A nanobody against the killer suppression protein HigA

An arginine on a surface loop marked the site approached by a nanobody on the killer suppression protein HigA, from Alphaproteobacteria. The site also included a proline-rich stretch and a strand bearing methionines. All structures and binding effects described here were predicted by computation, and none was measured.

The target sequence, which may be one domain of the protein: MELSFANAAIEKLCSNEREMKRRYGNDGARKLKTRLSELDAADRVGDLAAGNPHQLTGDLAGQYSLRLNGGNRLILAPVPPVPRAEDGSIAWAMVEHVMIMEIGDYHD

The starting nanobody: QVQLQESGGGLVQPGGSLRLSCAASGSIFSIAMMGWYRQAPGKQREPVAISFSNGATWYAEPVKGRFTISRDNAQNKVYLQMNSLKPEDTAVYYCWLLGGRTGRESWGQGTQVTVSS

Backbone model:
């Protein structure tokens, strides 16, 4: 699917293996590369399987999570066109373009 | 439930500028996305500009470089600065947000923008 990046720092991190290793170690860099490859290969979010893909709730409603190493997560937001269910919620399974909002340890 | 109120629409000549404002009120928690859609006569409602909670922005191709979205998270407001307006920008502009506990979208009533010589 199409990927966008929230800022230049995230884009650099996602395109630079040395930067990934510096931030997350060898294991974390491998996991991040794998998640990015899975995102790139999938047609839509509904096709994702690895990393416990799920929509976030509460204060993070409207965003989506993929697991990395340890407590680290890849946080996504939908980029237009945003498919919607009849109740006005995001039809995440049909989302074809995501923005990588954050990469890090999110507890809440 | 969230209520959205737009303001700042009007009639302007080609090349002119307008600034739209939108205030969100009601039961507001974290807002992941706020922004603007527009609907021209006989066309489908389309996204124009979106502000994400982390400060990132998205613009539709026809408005890139001419429109600027900004967001005041403390007051739950979003603004659209529209410069170099063209007749093709004539539409009803709707404030939109996605957020709260359920991640549901909310729409304003719309404000008319007319670009005409």
């Amino acid at each position: 699917m199409e990927l966008s990046f929230a800022n230049a720092a995230i884009e650099k991190l996602c395109s630079n293996e040395r930067e990934m290793k510096r931030r997350y170690g060898n294991d974390g860099a491998r996991k991040l590369k794998t998640r990015l490859s899975e995102l790139d290969a999938a047609d839509r979010v509904g096709d994702l399987a690895a990393g416990n893909p799920h929509q976030l709730t509460g204060d993070l409603a409207g965003q989506y999570s993929l697991r990395l190493n340890g407590g680290n997560r890849l946080i996504l937001a939908p980029v237009p066109p945003v498919p919607r269910a009849e109740d006005g919620s995001i039809a995440w399974a049909m989302v074809e373009h995501v923005m990588i909002m954050e990469i890090g340890d999110y507890h809440d | 439930q969230v209520q959205l109120q737009e303001s700042g629409g009007g009639l302007v000549q080609p090349g002119g500028s307008l600034r739209l404002s939108c205030a969100a009120s009601g039961s507001i928690f974290s807002i992941a996305m706020m922004g603007w859609y527009r609907q021209a006569p006989g066309k489908q409602r389309e996204p124009v500009a979106i502000s994400f909670s982390n400060g990132a922005t998205w613009y539709a191709e026809p408005v890139k470089g001419r429109f600027t979205i900004s967001r005041d998270n403390a007051q739950n407001k979003v603004y659209l600065q529209m410069n170099s307006l063209k007749p093709e920008d004539t539409a009803v502009y709707y404030c939109w947000l996605l957020g709260g506990r359920t991640g549901r979208e909310s729409w304003g009533q719309g404000t008319q923008v007319t670009v005409s010589s």

Residues are numbered sequentially along each chain, not by an antibody scheme. In the starting model, target Arg84 formed a salt bridge with binder Glu105 in CDR3 and a hydrogen bond with binder Tyr37 in the framework. In the binder's CDR2, Phe52 lay against target Ala77, Met99 and Met101, while Ile50 and Trp58 covered target Pro80. Each round was compared with the working design, the best sequence up to that point.

The first round, Ser30Thr + Gly100Ala + Arg101Leu, was disfavored by the calculation. In CDR1, Ser30 had rested against target Asp59, which the branched threonine only grazed. In CDR3, alanine at 100 remained as marginal as glycine, while leucine at 101 settled against target Gly58 and the backbone of binder Gly103 gained a hydrogen bond to target Arg84. The contacts did not single out a cause, and the starting sequence was retained.

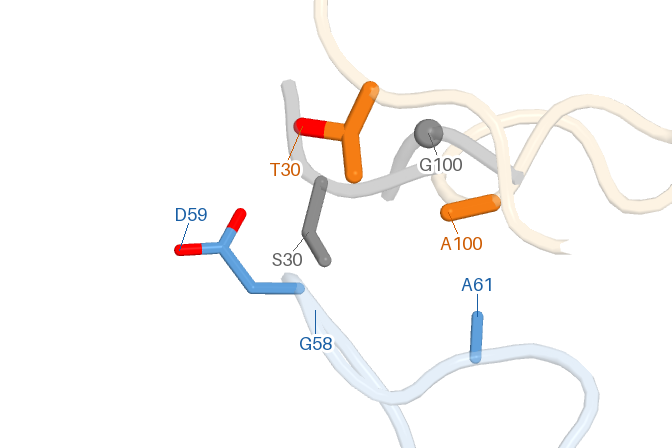
Ser30Thr and Gly100Ala beside target Gly58, Asp59 and Ala61, with old side chains in gray, new ones in orange and target residues in blue. Each close-up shows one of several predicted models, with close polar atoms joined by dashes; the text follows the consensus of the predictions, so the two can differ.

The second round combined Phe52Ile + Asn54Phe + Gly103Gln and was strongly disfavored. The mutations removed the aromatic ring lying on the target methionines, replaced an asparagine that had hydrogen-bonded to the backbone of target Met101, and enlarged a CDR3 glycine near target Ala61 and Gly62. The variant could not be placed reliably on the target, so there were no new contacts to assess and no way to apportion the loss. It was discarded.

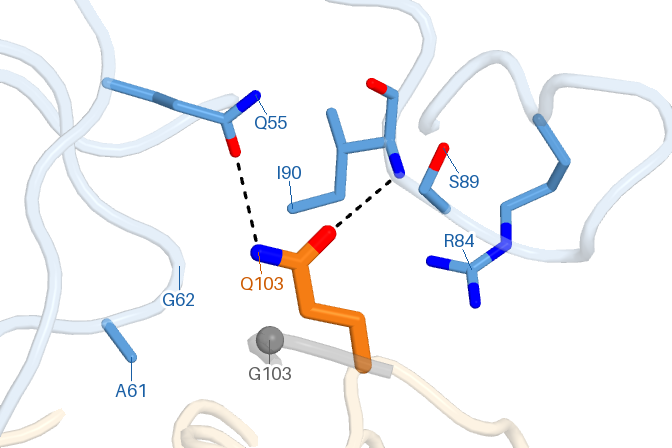
Gly103Gln with target Ala61, Gly62, Arg84, Ser89 and Ile90.

Arg101Leu alone, in the third round, left the calculation essentially indifferent and was not adopted. The binder's arginine had only brushed target Ala61, and the leucine found no lasting partner. This suggested that the first round's penalty arose from Ser30Thr, Gly100Ala or the combination.

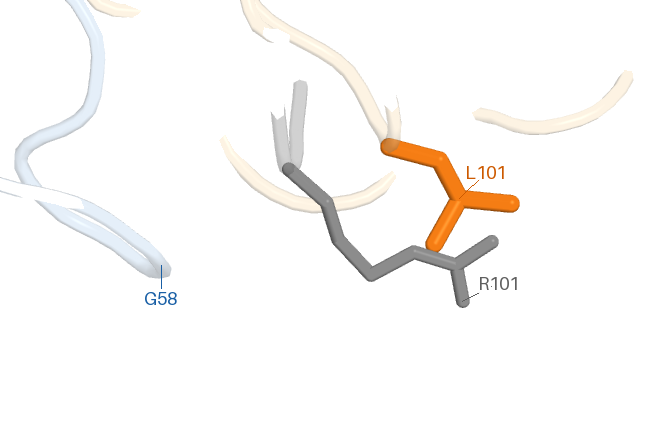
Arg101Leu near target Gly58.

In the fourth round, the calculation strongly favored Ala32Phe. This CDR1 alanine had scarcely reached target Ala61 and Gln63, whereas the phenyl ring lay against target Gly62, Gln63, Ala77, Pro78 and Ile90. The ring probably filled space that the methyl group had left empty, burying nonpolar surface where several target segments met. Elsewhere, binder Trp96 came against target Arg84, and binder Arg104 lost its hydrogen bond to the backbone of target Asp87. Phe32 entered the working design.

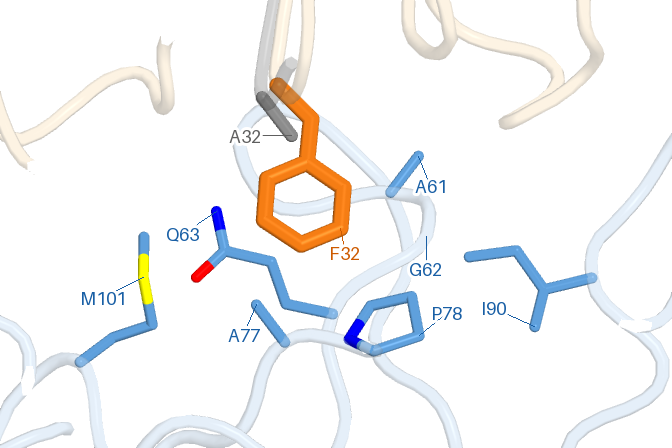
Ala32Phe among target Gly62, Gln63, Ala77, Pro78 and Ile90.

The fifth round, Phe32Ala + Phe52Tyr + Leu98Glu, was neither favored nor disfavored. Returning to alanine surrendered the packing of the ring at 32, and binder Tyr37 and Trp96 lost their contacts with target Arg84. In exchange, Tyr52 hydrogen-bonded to the backbone of target Pro78, and Glu98 in CDR3 formed a salt bridge with target Arg84. Since Phe32 had been worth so much, one or both of the other mutations presumably compensated for its removal. The working design stayed as it was.

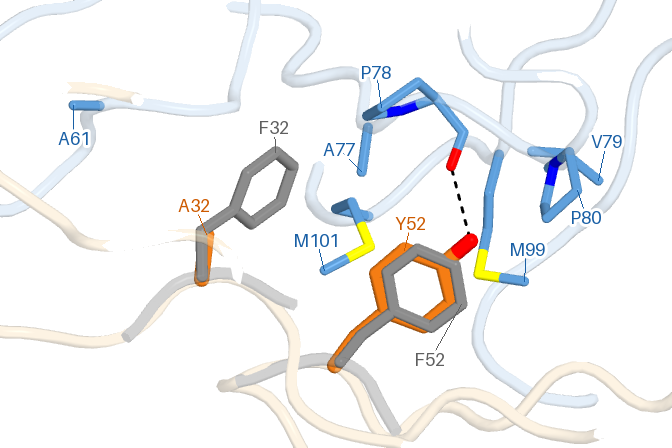
Phe52Tyr and Phe32Ala with target Ala61, Ala77, Pro78, Met99 and Met101.

Phe52Tyr by itself was favored in the sixth round. The ring kept its place on target Ala77, Met99 and Met101, and the residue added a hydrogen bond to the backbone of target Pro78. A proline within a chain has no amide hydrogen, but its carbonyl can accept a hydrogen bond from a tyrosine hydroxyl. The gain plausibly came from satisfying that acceptor without sacrificing any packing. Tyr52 was carried forward alongside Phe32.

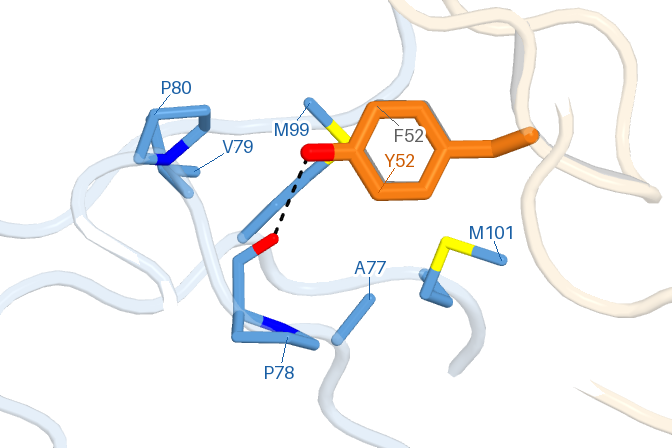
Phe52Tyr beside target Ala77, Pro78, Met99 and Met101.

The seventh round introduced Phe29Ser + Gly99Tyr + Gly103Leu and made no appreciable difference to the calculation. Leu103 lay against target Ala61, Gly62 and Ile90, with a hydrogen bond from its backbone to target Arg84. However, Ser29 in CDR1 gave up the phenylalanine's contact with target Asp59, and Tyr99 in CDR3 engaged nothing consistently. The binder also shifted, and its Phe32 lost target Ala77 and Ile90. Gains and losses may have cancelled, and the mutations were not kept.

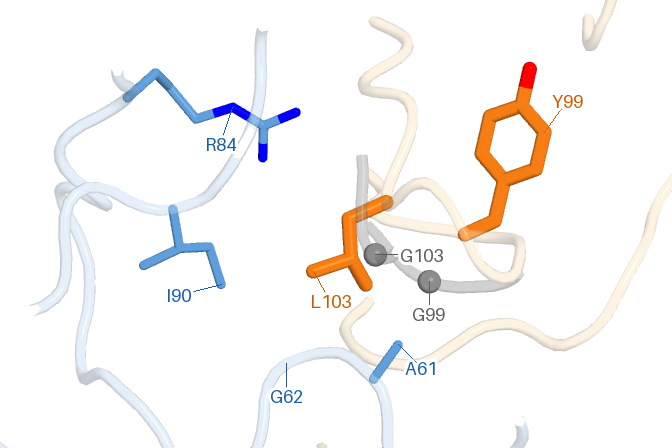
Gly103Leu and Gly99Tyr with target Ala61, Gly62, Arg84 and Ile90.

Leu98Gln, in the eighth round, came out about level with the working design. Glutamine preserved the leucine's contact with target Ile90 and added a hydrogen bond to the backbone of target Gly88. An amide must shed water to make such a bond, which may explain why the extra contact brought no net benefit. Leu98 remained.

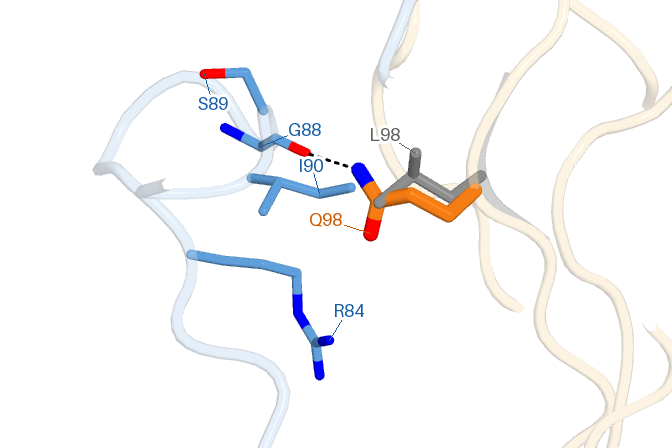
Leu98Gln near target Arg84, Gly88, Ser89 and Ile90.

The calculation disfavored the ninth round, Ser53Tyr + Arg104Pro + Glu105Met. Tyr53 in CDR2 made fuller contact than serine, reaching target Gln63 and Met101 and hydrogen-bonding to target Glu102. In CDR3, however, proline removed the salt bridge that Arg104 was then making with target Asp87, and methionine removed the one between Glu105 and target Arg84. Binder Tyr37 also lost its bond to that arginine, and binder Phe32 withdrew from target Pro78 and Ile90. The lost charge pairs were a likely cause, although this round could not separate the mutations. None was retained.

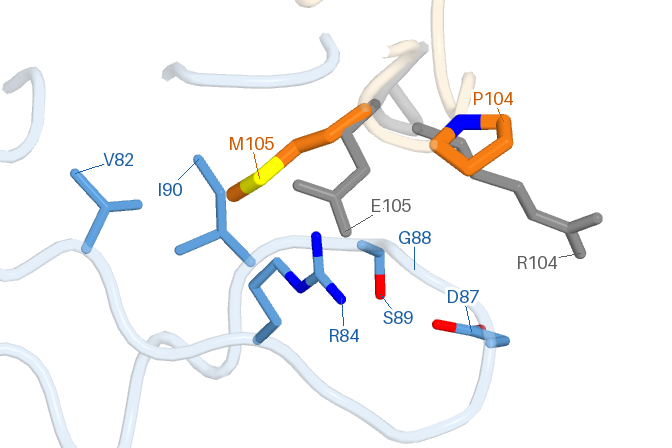
Glu105Met and Arg104Pro with target Val82, Arg84, Asp87 and Gly88.

In the tenth round, Phe29Tyr was neutral in the calculation and was set aside. The phenylalanine had leaned on target Asp59, while the tyrosine held no steady contact. As with serine at this position, the contact disappeared without an evident penalty, so it probably contributed little.

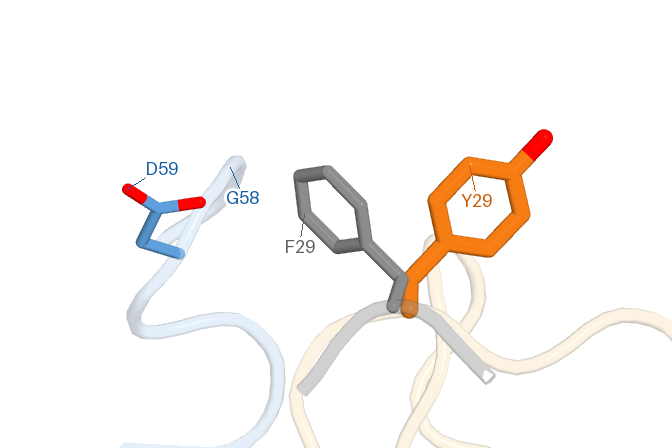
Phe29Tyr beside target Gly58 and Asp59.

Glu105Thr, the mutation of the eleventh round, was disfavored. Threonine still touched target Arg84 and preserved the main-chain hydrogen bond with target Gly88, but a short, uncharged side chain could not maintain the salt bridge. As in the ninth round, binder Tyr37 lost its bond to target Arg84, and binder Phe32 lost target Pro78 and Ile90. The recurrence suggested that the glutamate helped to seat the wider interface as well as pairing a charge. Glu105 was kept.

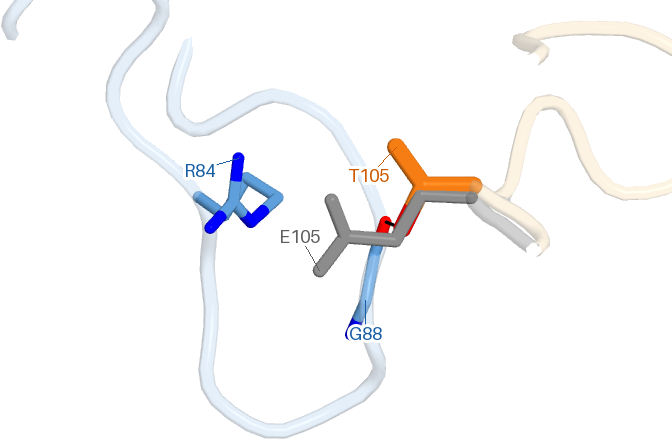
Glu105Thr with target Arg84 and Gly88.

The twelfth round, Arg101Gly, left the prediction much as it was. Arginine had skimmed target Ala61, and glycine came only into glancing contact with target Gly58 and Ala61. With leucine and glycine each tolerated alone, binder position 101 appeared to be peripheral. The working design did not change.

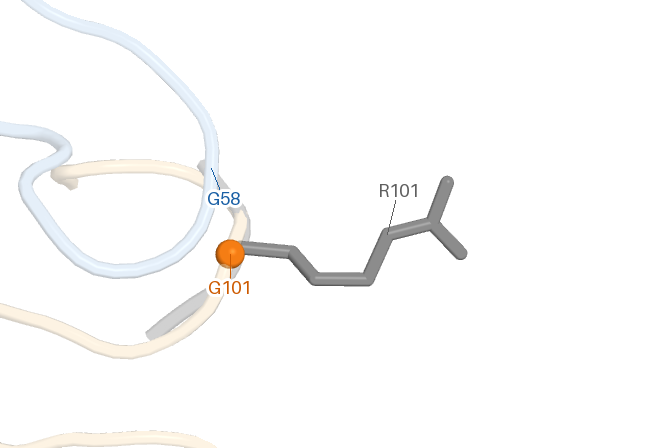
Arg101Gly near target Gly58.

Leu98Gln + Gly99Asp + Gly103Val was favored by the calculation in the thirteenth round. Gln98 exchanged the leucine's contact with target Ile90 for a hydrogen bond to target Arg84. Val103 covered target Ala61 and Ile90, which glycine had hardly reached, and its backbone also bonded to target Arg84. Asp99 had no steady partner. Binder Met33, Tyr37 and Pro47 gained packing along target Pro80 and Pro81, while binder Phe32 lost target Gly62 and Pro78 and binder Ser30 lost a hydrogen bond to target Asp59.

Valine may have taken over the nonpolar contact and freed glutamine to turn toward the arginine. Leu98Gln had been neutral alone, however, and the other mutations were not isolated, so the credit belonged to the set. All three joined the working design.

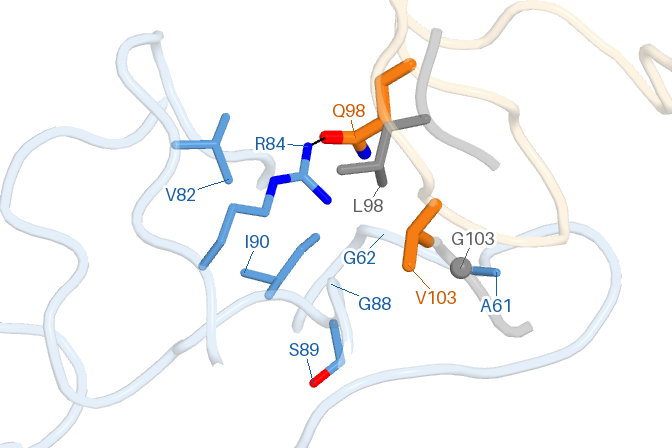
Gly103Val and Leu98Gln among target Ala61, Arg84, Gly88 and Ile90.

In the fourteenth round, Arg104Lys was disfavored. The binder's arginine had hydrogen-bonded to the backbone of target Asp87, whereas lysine made no persistent contact. Both are positively charged, so the difference probably lay in the reach and hydrogen-bonding geometry of the flat guanidinium group. Arg104 stayed.

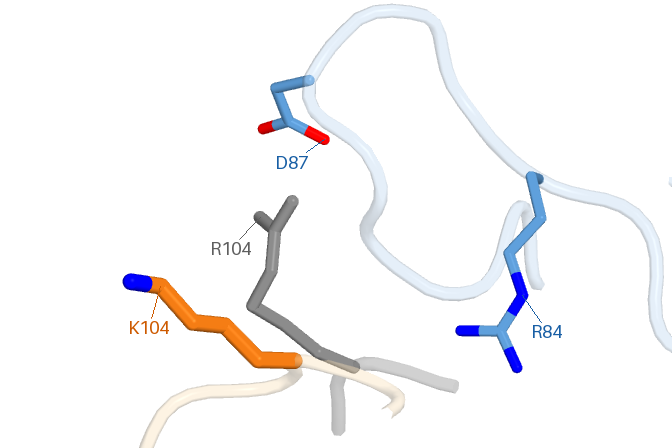
Arg104Lys with target Arg84 and Asp87.

The fifteenth round brought together Ile50Trp + Tyr52Leu + Glu105Gln, which the calculation strongly disfavored. Ile50 had rested on target Pro80, Tyr52 had joined packing on the methionines to a bond with target Pro78, and Glu105 had paired with target Arg84. No dependable arrangement of the complex emerged for the variant. Crowding by tryptophan, loss of the tyrosine ring and loss of the charge were all possible causes, and the set was dropped.

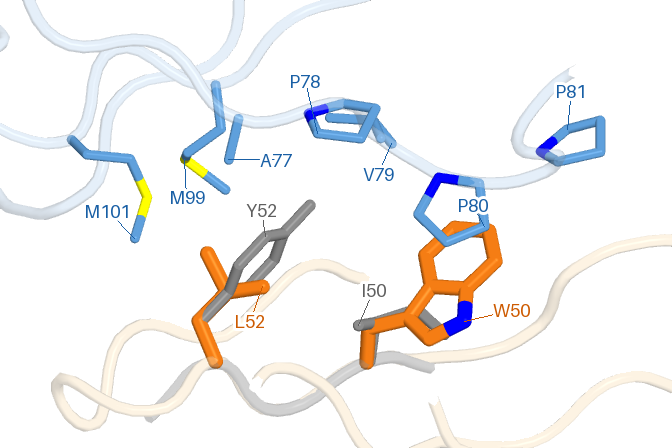
Tyr52Leu and Ile50Trp, laid onto the earlier design's pose, with target Ala77, Pro78, Pro80, Met99 and Met101.

Tyr52Arg, in the sixteenth round, was strongly disfavored and was not adopted. This variant also lacked a trustworthy position on the target, so any explanation rested on the old contacts. Arginine would have removed the aromatic ring and brought a charge to the nonpolar surface of target Ala77, Met99 and Met101. Every variant without an aromatic residue at binder position 52 fared very poorly, although only this one isolated the position.

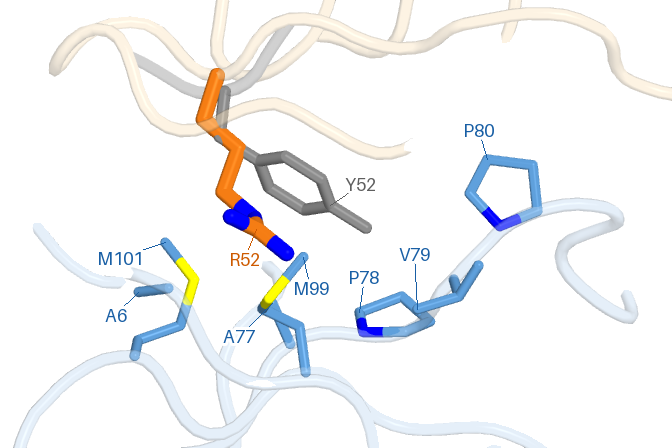
Tyr52Arg, laid onto the earlier design's pose, with target Ala77, Pro78, Met99 and Met101.

The best design overall came from the thirteenth round and carried Ala32Phe + Phe52Tyr + Leu98Gln + Gly99Asp + Gly103Val. The calculation strongly favored it over the starting nanobody, and its interface was predicted with confidence.

Its sequence: QVQLQESGGGLVQPGGSLRLSCAASGSIFSIFMMGWYRQAPGKQREPVAISYSNGATWYAEPVKGRFTISRDNAQNKVYLQMNSLKPEDTAVYYCWLQDGRTVRESWGQGTQVTVSS

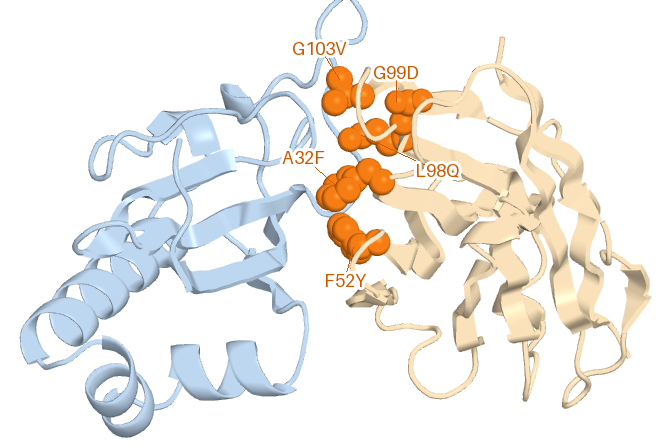
The whole final complex, with the target in pale blue, the binder in pale orange and the side chains that differ from the start as orange spheres.

The predictions favored a binder that brought aromatic rings to the target surface around Ala77 and Met101: phenylalanine at binder position 32 to fill space, and tyrosine at 52 to combine packing with a hydrogen bond to the backbone of target Pro78. Binder Met33, Tyr37, Pro47, Ile50, Trp58 and Trp96 gave the proline-rich stretch a largely nonpolar cover, although none was tested alone. At the target's arginine loop, the preferred binder residues were glutamate at 105 to pair with Arg84 and arginine at 104 to reach Asp87. Glutamine at 98 and valine at 103 were favored as part of a set with aspartate at 99.

The predictions argued against a nonaromatic residue at binder position 52, against removing the charge at 105, and against treating lysine as equivalent to arginine at 104. The substitutions tried alone at binder positions 29 and 101 made little difference to predicted binding.